The target was the DUF2171 domain-containing protein from Lichenihabitantaceae.

Target sequence: MFESRIIEESGRTLTVANDDGDRFTFEFPTAHVVDIRLAGPPIWKSGTEPDVAAIWIDDARHVATQAARDRGWLPHAS

Starting minibinder sequence: SRMETIKKLEEVMEKVLAKIKDEEERRRIREAVERGMKGEHTNEDLFVLSNAAIKEKDEDVKGDLFLLIRLMKRMGDMVEAQ

Here is the predicted structure of the unmutated complex.
Amino acid sequence: MFESRIIEESGRTLTVANDDGDRFTFEFPTAHVVDIRLAGPPIWKSGTEPDVAAIWIDDARHVATQAARDRGWLPHAS
Amino acid sequence: SRMETIKKLEEVMEKVLAKIKDEEERRRIREAVERGMKGEHTNEDLFVLSNAAIKEKDEDVKGDLFLLIRLMKRMGDMVEAQ
Repeated sequence: MFESRIIEESGRTLTVANDDGDRFTFEFPTAHVVDIRLAGPPIWKSGTEPDVAAIWIDDARHVATQAARDRGWLPHAS
Repeated sequence: SRMETIKKLEEVMEKVLAKIKDEEERRRIREAVERGMKGEHTNEDLFVLSNAAIKEKDEDVKGDLFLLIRLMKRMGDMVEAQ
């Protein structure tokens, strides 16, 4: 209903989609690097204002982080 | 529906507020969500919630704060579509 969710997985990348159809692709470089980074600029389907773009990226990052933890790509606590 | 979204906003807000100790933060969150229930939130209201979510250590509370942001967006979209 009001969910951001994983819609695509390729290698060590995850793509998050929100209910507006915006797309955020995150990459997890290697098993030894615990950082997550945006693999490129978001694809905005909505008329998202630049002022609040960071909010939707942070929402998507939270979703991707949890999904990466479920996959064992990131540690749950460390 | 709009009514279902308003009910969910209130439910999640009360759950979040029960876990946040700082009185001023609780007040700002409540005011932001109450405007959101009317579809009348500002960008500042969204940042109040986003800033709270980013710093929150409890993953359940963090997730609920992002859920509030999404539900408020939905309310704004519904009002705008009228």

All structures and outcomes described here were computed predictions, and none was measured in an experiment.

## Variant 1: K73Y+R74W

When K73Y+R74W was introduced into the starting design, predicted binding declined sharply. In binder helix 4, K73 had formed a salt bridge with target D20 and rested against target W56, while R74 had touched target F2. The variant could not be placed reliably on the target. Losing the salt bridge may have contributed, but the effects of the two substitutions could not be separated.

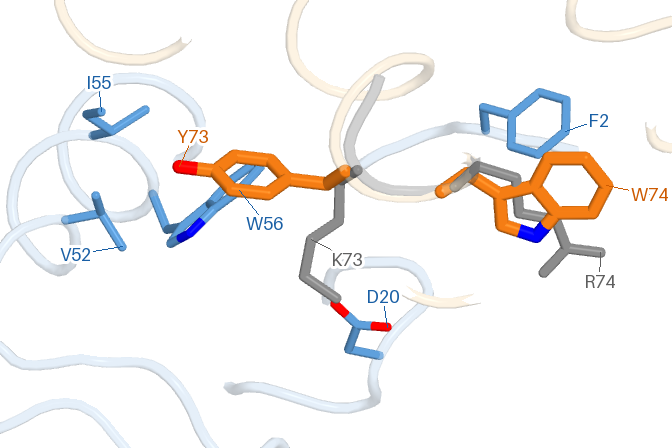
K73Y+R74W laid onto the earlier pose near target F2, D20 and W56, with old side chains in gray, new ones in orange and target residues in blue. Dashes in these pictures mark polar contacts in a single prediction; the description keeps to bonds found in a majority of the models.

## Variant 2: R74M

Predicted affinity after R74M alone stood far below that of the starting design. Methionine removed a positive charge beside target F2, and no dependable binding arrangement emerged. Since methionine generally suits an aromatic neighbor, the old contact did not explain so large a loss.

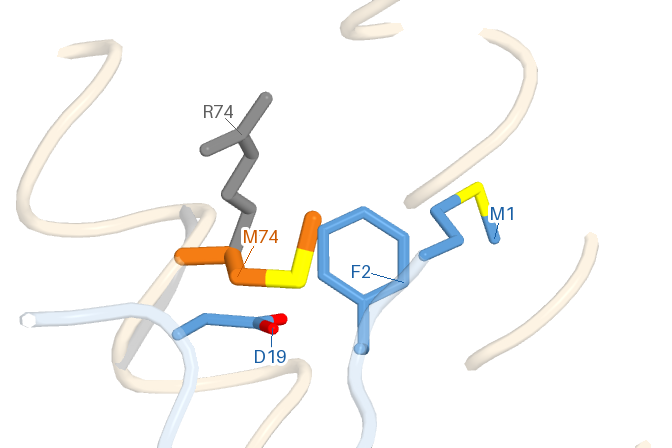
R74M laid onto the earlier pose, with target M1, F2 and D19.

## Variant 3: I54V

Modelled binding strength for the I54V variant was higher than for the starting design. This helix 3 side chain lost one carbon and still lay against target D58. Elsewhere, binder L71 gained contact with target M1, and target F2 met binder K73 in place of R74. The smaller residue may have let the binder settle differently against the target's N-terminus. I54V was carried forward.

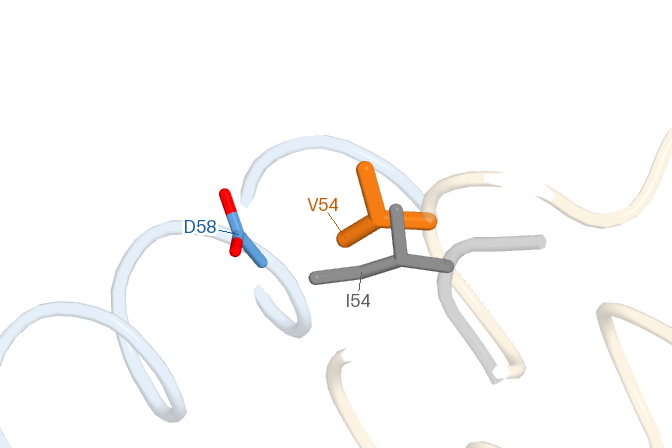
I54V beside target D58.

## Variant 4: R74M

R74M, now on the I54V background, was predicted to be detrimental to binding relative to the best design so far. Arginine had touched target M1, whereas methionine met target F2, and binder K73 lost its own contact with that ring. The new packing seemed to come at the expense of existing contacts, and R74 stayed.

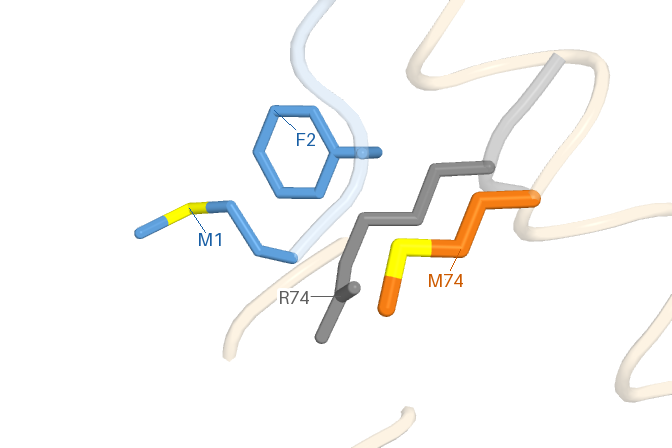
R74M with target M1 and F2.

## Variant 5: E59Y

Computed binding after E59Y was weaker than for the best design so far. Binder E59, in helix 4, had made a salt bridge with target R69 and touched target A77. Tyrosine lay against target H62 and R69 and hydrogen-bonded to the latter, while binder L67 and K73 parted from target M1 and F2, respectively. A neutral hydrogen bond apparently did not make up for the charge pair and the lost packing.

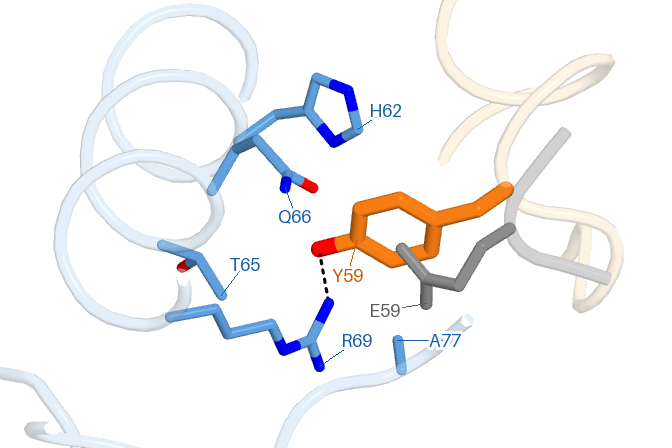
E59Y among target H62, Q66, R69 and A77.

## Variant 6: R70W+R74K

With R70W+R74K added to the best design so far, predicted binding fell steeply. Binder R70 had lain against target F2 and formed a salt bridge with target D59, and R74, a turn further along helix 4, had touched target M1. No reliable complex was obtained. Bulky, neutral tryptophan could not preserve the salt bridge, a plausible cause, although the lysine might also have mattered.

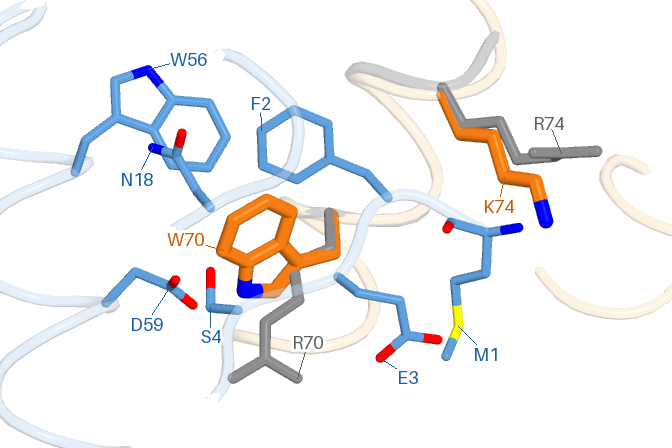
R70W+R74K laid onto the earlier pose near target M1, F2, W56 and D59.

## Variant 7: R74M+D77Y

Modelled affinity after R74M+D77Y stood far below that of the best design so far. In helix 4, binder R74 had touched target M1, and D77 had sat near the like charge of target D20. Removing that repulsion might have helped in principle, but the variant had no trustworthy placement. R74M had already been unfavorable alone, so the tyrosine's own effect remained uncertain.

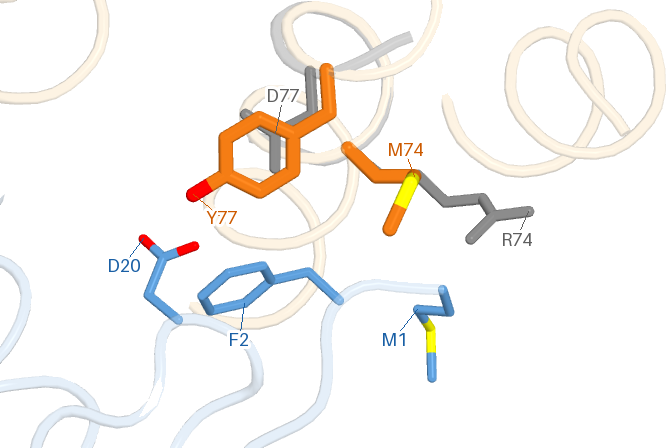
R74M+D77Y laid onto the earlier pose, with target M1, F2 and D20.

## Variant 8: K73N

Predicted binding strength for the K73N variant was much lower than for the best design so far. This helix 4 lysine had done two jobs, lying against target F2 and W56 while pairing its charged tip with target D20. Short, neutral asparagine was probably suited to neither, and the variant's position on the target became uncertain.

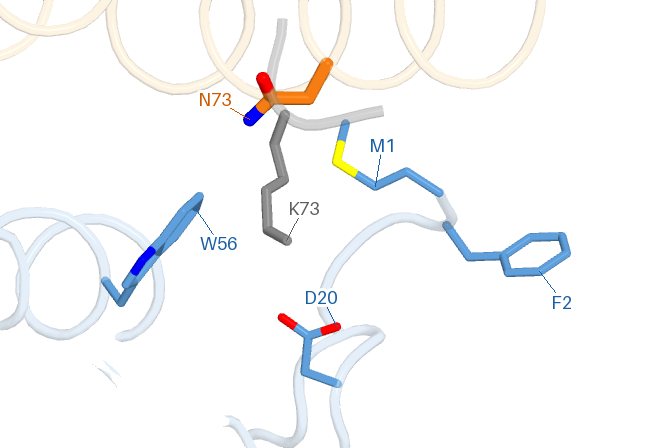
K73N near target F2, D20 and W56.

## Variant 9: E59R

E59R was predicted to be highly detrimental to binding relative to the best design so far. It reversed the charge of the binder residue that had paired with target R69, and no credible pose resulted. Repulsion between the arginines was a likely cause. Together with E59Y, this suggested a preference for an acid here.

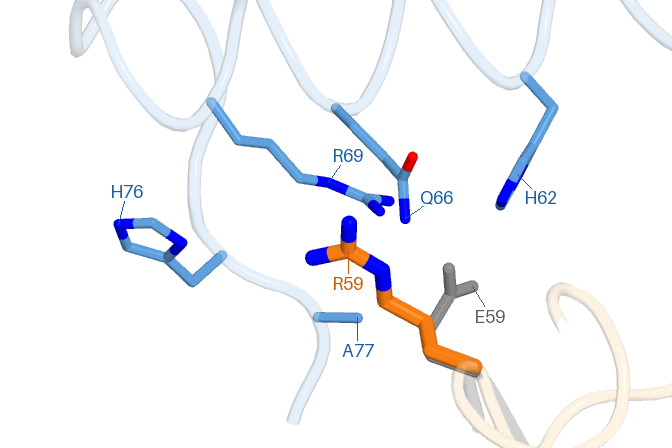
E59R laid onto the earlier pose near target H62, R69 and A77.

## Variant 10: R70Q

Computed binding after R70Q was far weaker than for the best design so far. Arginine had supplied packing against target F2 and D59 and a salt bridge to the latter. With glutamine, which is polar but shorter and uncharged, the binder could not be placed with confidence. This single substitution suggested that polarity alone was insufficient at binder position 70.

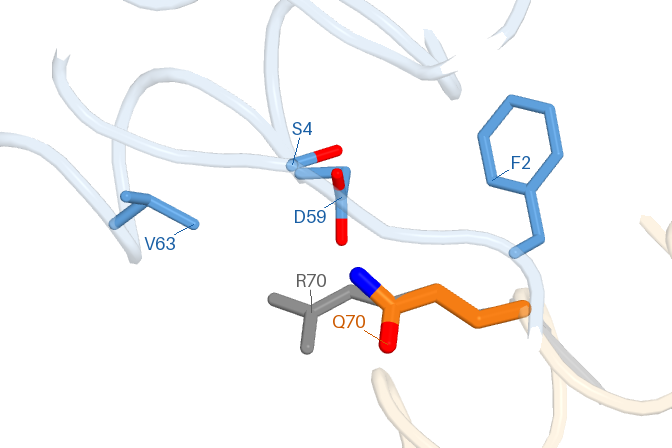
R70Q laid onto the earlier pose, with target F2, S4, D59 and V63.

## Variant 11: S50N

When S50N was introduced into the best design so far, predicted binding improved. The helix 3 serine had touched only target I55. Asparagine kept that contact and also reached target D58, forming a hydrogen bond. The longer side chain, with an amide able to donate to a carboxylate, probably accounted for the gain, even though binder R70 lost its packing against target D59. S50N was carried forward with I54V.

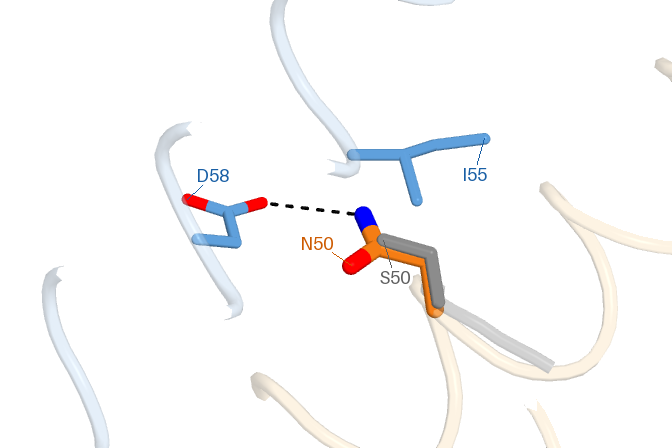
S50N beside target I55 and D58.

## Variant 12: K38R+R74M

Modelled affinity after K38R+R74M stood above that of the best design so far. Binder position 38, in helix 2, made no lasting target contact as either lysine or arginine. Binder M74 lay against both target M1 and F2, where R74 had reached only M1, a reasonable fit for a flexible nonpolar side chain.

That chemistry could not be the whole explanation, because R74M alone had twice weakened predicted binding. The difference may have come from K38R, from the S50N background or from their combination, and no variant separated these possibilities. Both substitutions were carried forward.

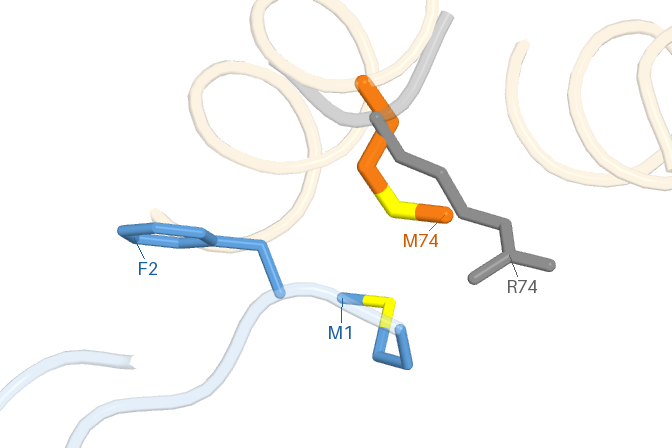
R74M against target M1 and F2.

## Variant 13: E80R

Predicted binding strength for the E80R variant was about level with the best design so far. Neither side chain at this position, near the end of binder helix 4, engaged the target consistently, which probably explained why a charge reversal mattered so little. The substitution was not kept.

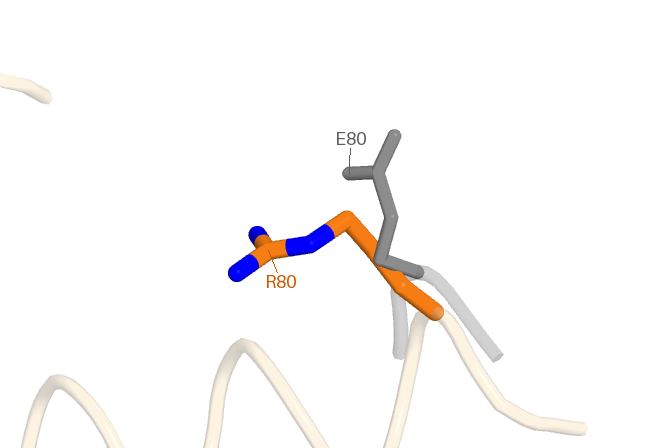
E80R, with no target residue close enough to be drawn.

## Variant 14: F47L

F47L was predicted to be roughly neutral for binding relative to the best design so far. The helix 3 phenylalanine had spanned target D51, V52 and I55. Leucine retained only I55, and binder L46 lost its contact with that residue. The similar outcome suggested that the ring's wider reach was dispensable while a hydrophobic side chain still met target I55. F47 remained.

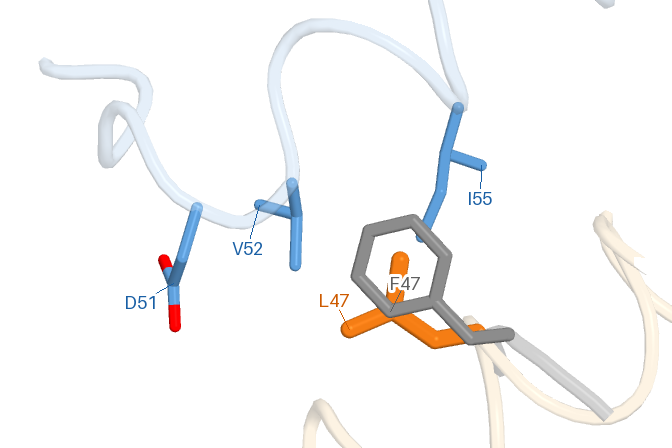
F47L with target D51, V52 and I55.

## Variant 15: K62I

Modelled binding after K62I was much weaker than for the best design so far. The helix 4 lysine had only grazed target H62. Isoleucine made fuller contact with it, and binder I69 gained contact with target I55. On helix 3, however, binder L46, F47 and V54 lost their contacts with target I55, D51 and D58, respectively. The branched side chain may have improved local packing at the cost of unseating the neighboring helix.

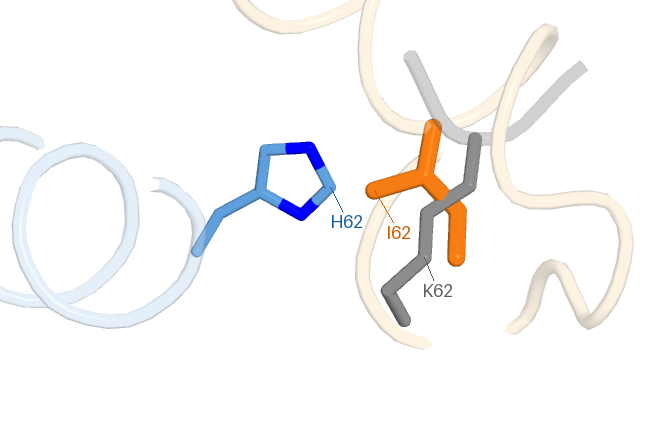
K62I beside target H62.

## Variant 16: L67M

When L67M entered the best design so far, predicted binding strengthened. Both side chains at this helix 4 position rested against target M1, and the only other change was that binder F47 lost contact with target D51. Unbranched methionine may have adapted better to the target's N-terminus, but the contacts did not explain the gain. L67M was carried forward.

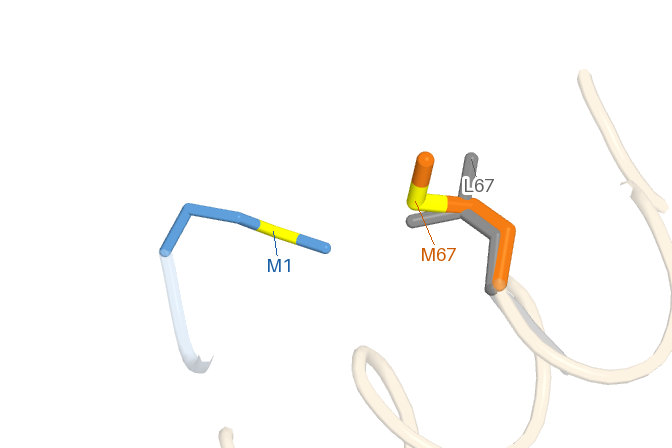
L67M beside target M1.

## Variant 17: F66I+R70S

Computed affinity after F66I+R70S stood far below that of the best design so far. In helix 4, binder F66 had covered target D58, D59 and H62, while R70 had touched target M1 and F2 and paired with target D59. The smaller replacements yielded no reliable pose. Losing the arginine might have sufficed, given R70Q, so the importance of the aromatic ring was left unresolved.

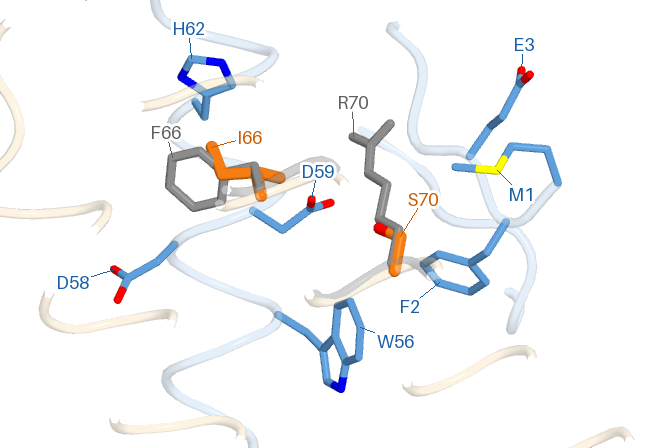
F66I+R70S laid onto the earlier pose near target F2, D58, D59 and H62.

## Variant 18: R70K

Predicted binding strength for the R70K variant was lower than for the best design so far. Lysine preserved the salt bridge with target D59 and the contact with target F2, but no longer reached target M1. Binder L46 also parted from target I55, while binder F47 regained target D51. The loss was milder than with neutral replacements, suggesting that charge did much of the work and arginine's longer, broader side chain added to it. R70 was retained.

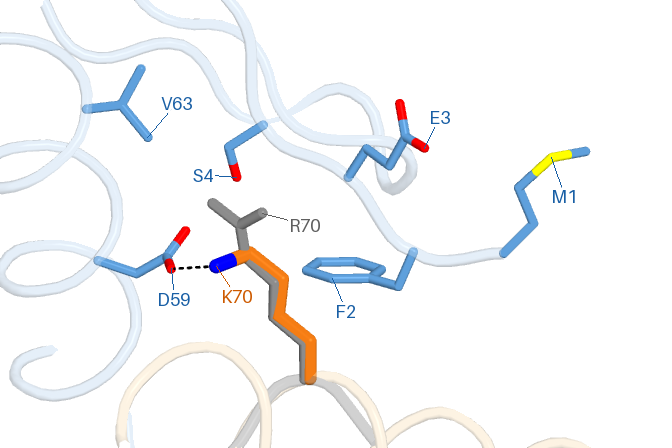
R70K near target M1, F2 and D59.

## The final design

The best design overall was variant 16, carrying K38R+S50N+I54V+L67M+R74M. It was predicted to bind far better than the starting design, and its interface was modelled with confidence.

Final sequence: SRMETIKKLEEVMEKVLAKIKDEEERRRIREAVERGMRGEHTNEDLFVLNNAAVKEKDEDVKGDLFMLIRLMKMMGDMVEAQ

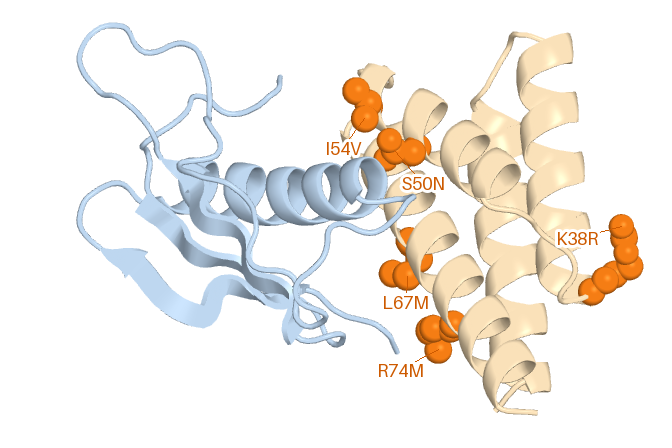
The whole final complex, with the target in pale blue, the binder in pale orange and the side chains that differ from the start as orange spheres.

## What the predictions favored

The predictions favored three salt bridges along binder helix 4: an acid at position 59 for target R69, arginine at 70 for target D59, and a long, positive side chain at 73 for target D20. Binder R70 also lay against target M1 and F2, and K73 against target F2 and W56, so reach appeared to matter along with charge. Every variant that altered one of these three positions weakened predicted binding.

Around the target's N-terminal M1 and F2, the favored design placed nonpolar side chains at binder positions 67, 71 and 74. Methionine at 67 helped as a single substitution, whereas methionine at 74 was part of an improvement only with K38R and S50N present. Binder F66 covered target D58, D59 and H62 but was never changed alone.

On binder helix 3, the predictions favored asparagine at 50 as a hydrogen-bond partner for target D58, the smaller valine at 54 beside it, and a hydrophobic residue at 47 against target I55, where phenylalanine and leucine served about equally.

The changes to avoid were neutralizing or reversing the salt-bridging residues, shortening binder R70, and placing isoleucine at binder position 62. Added local packing, as with E59Y and K62I, did not improve predicted binding in those variants, where contacts were also lost elsewhere across the interface.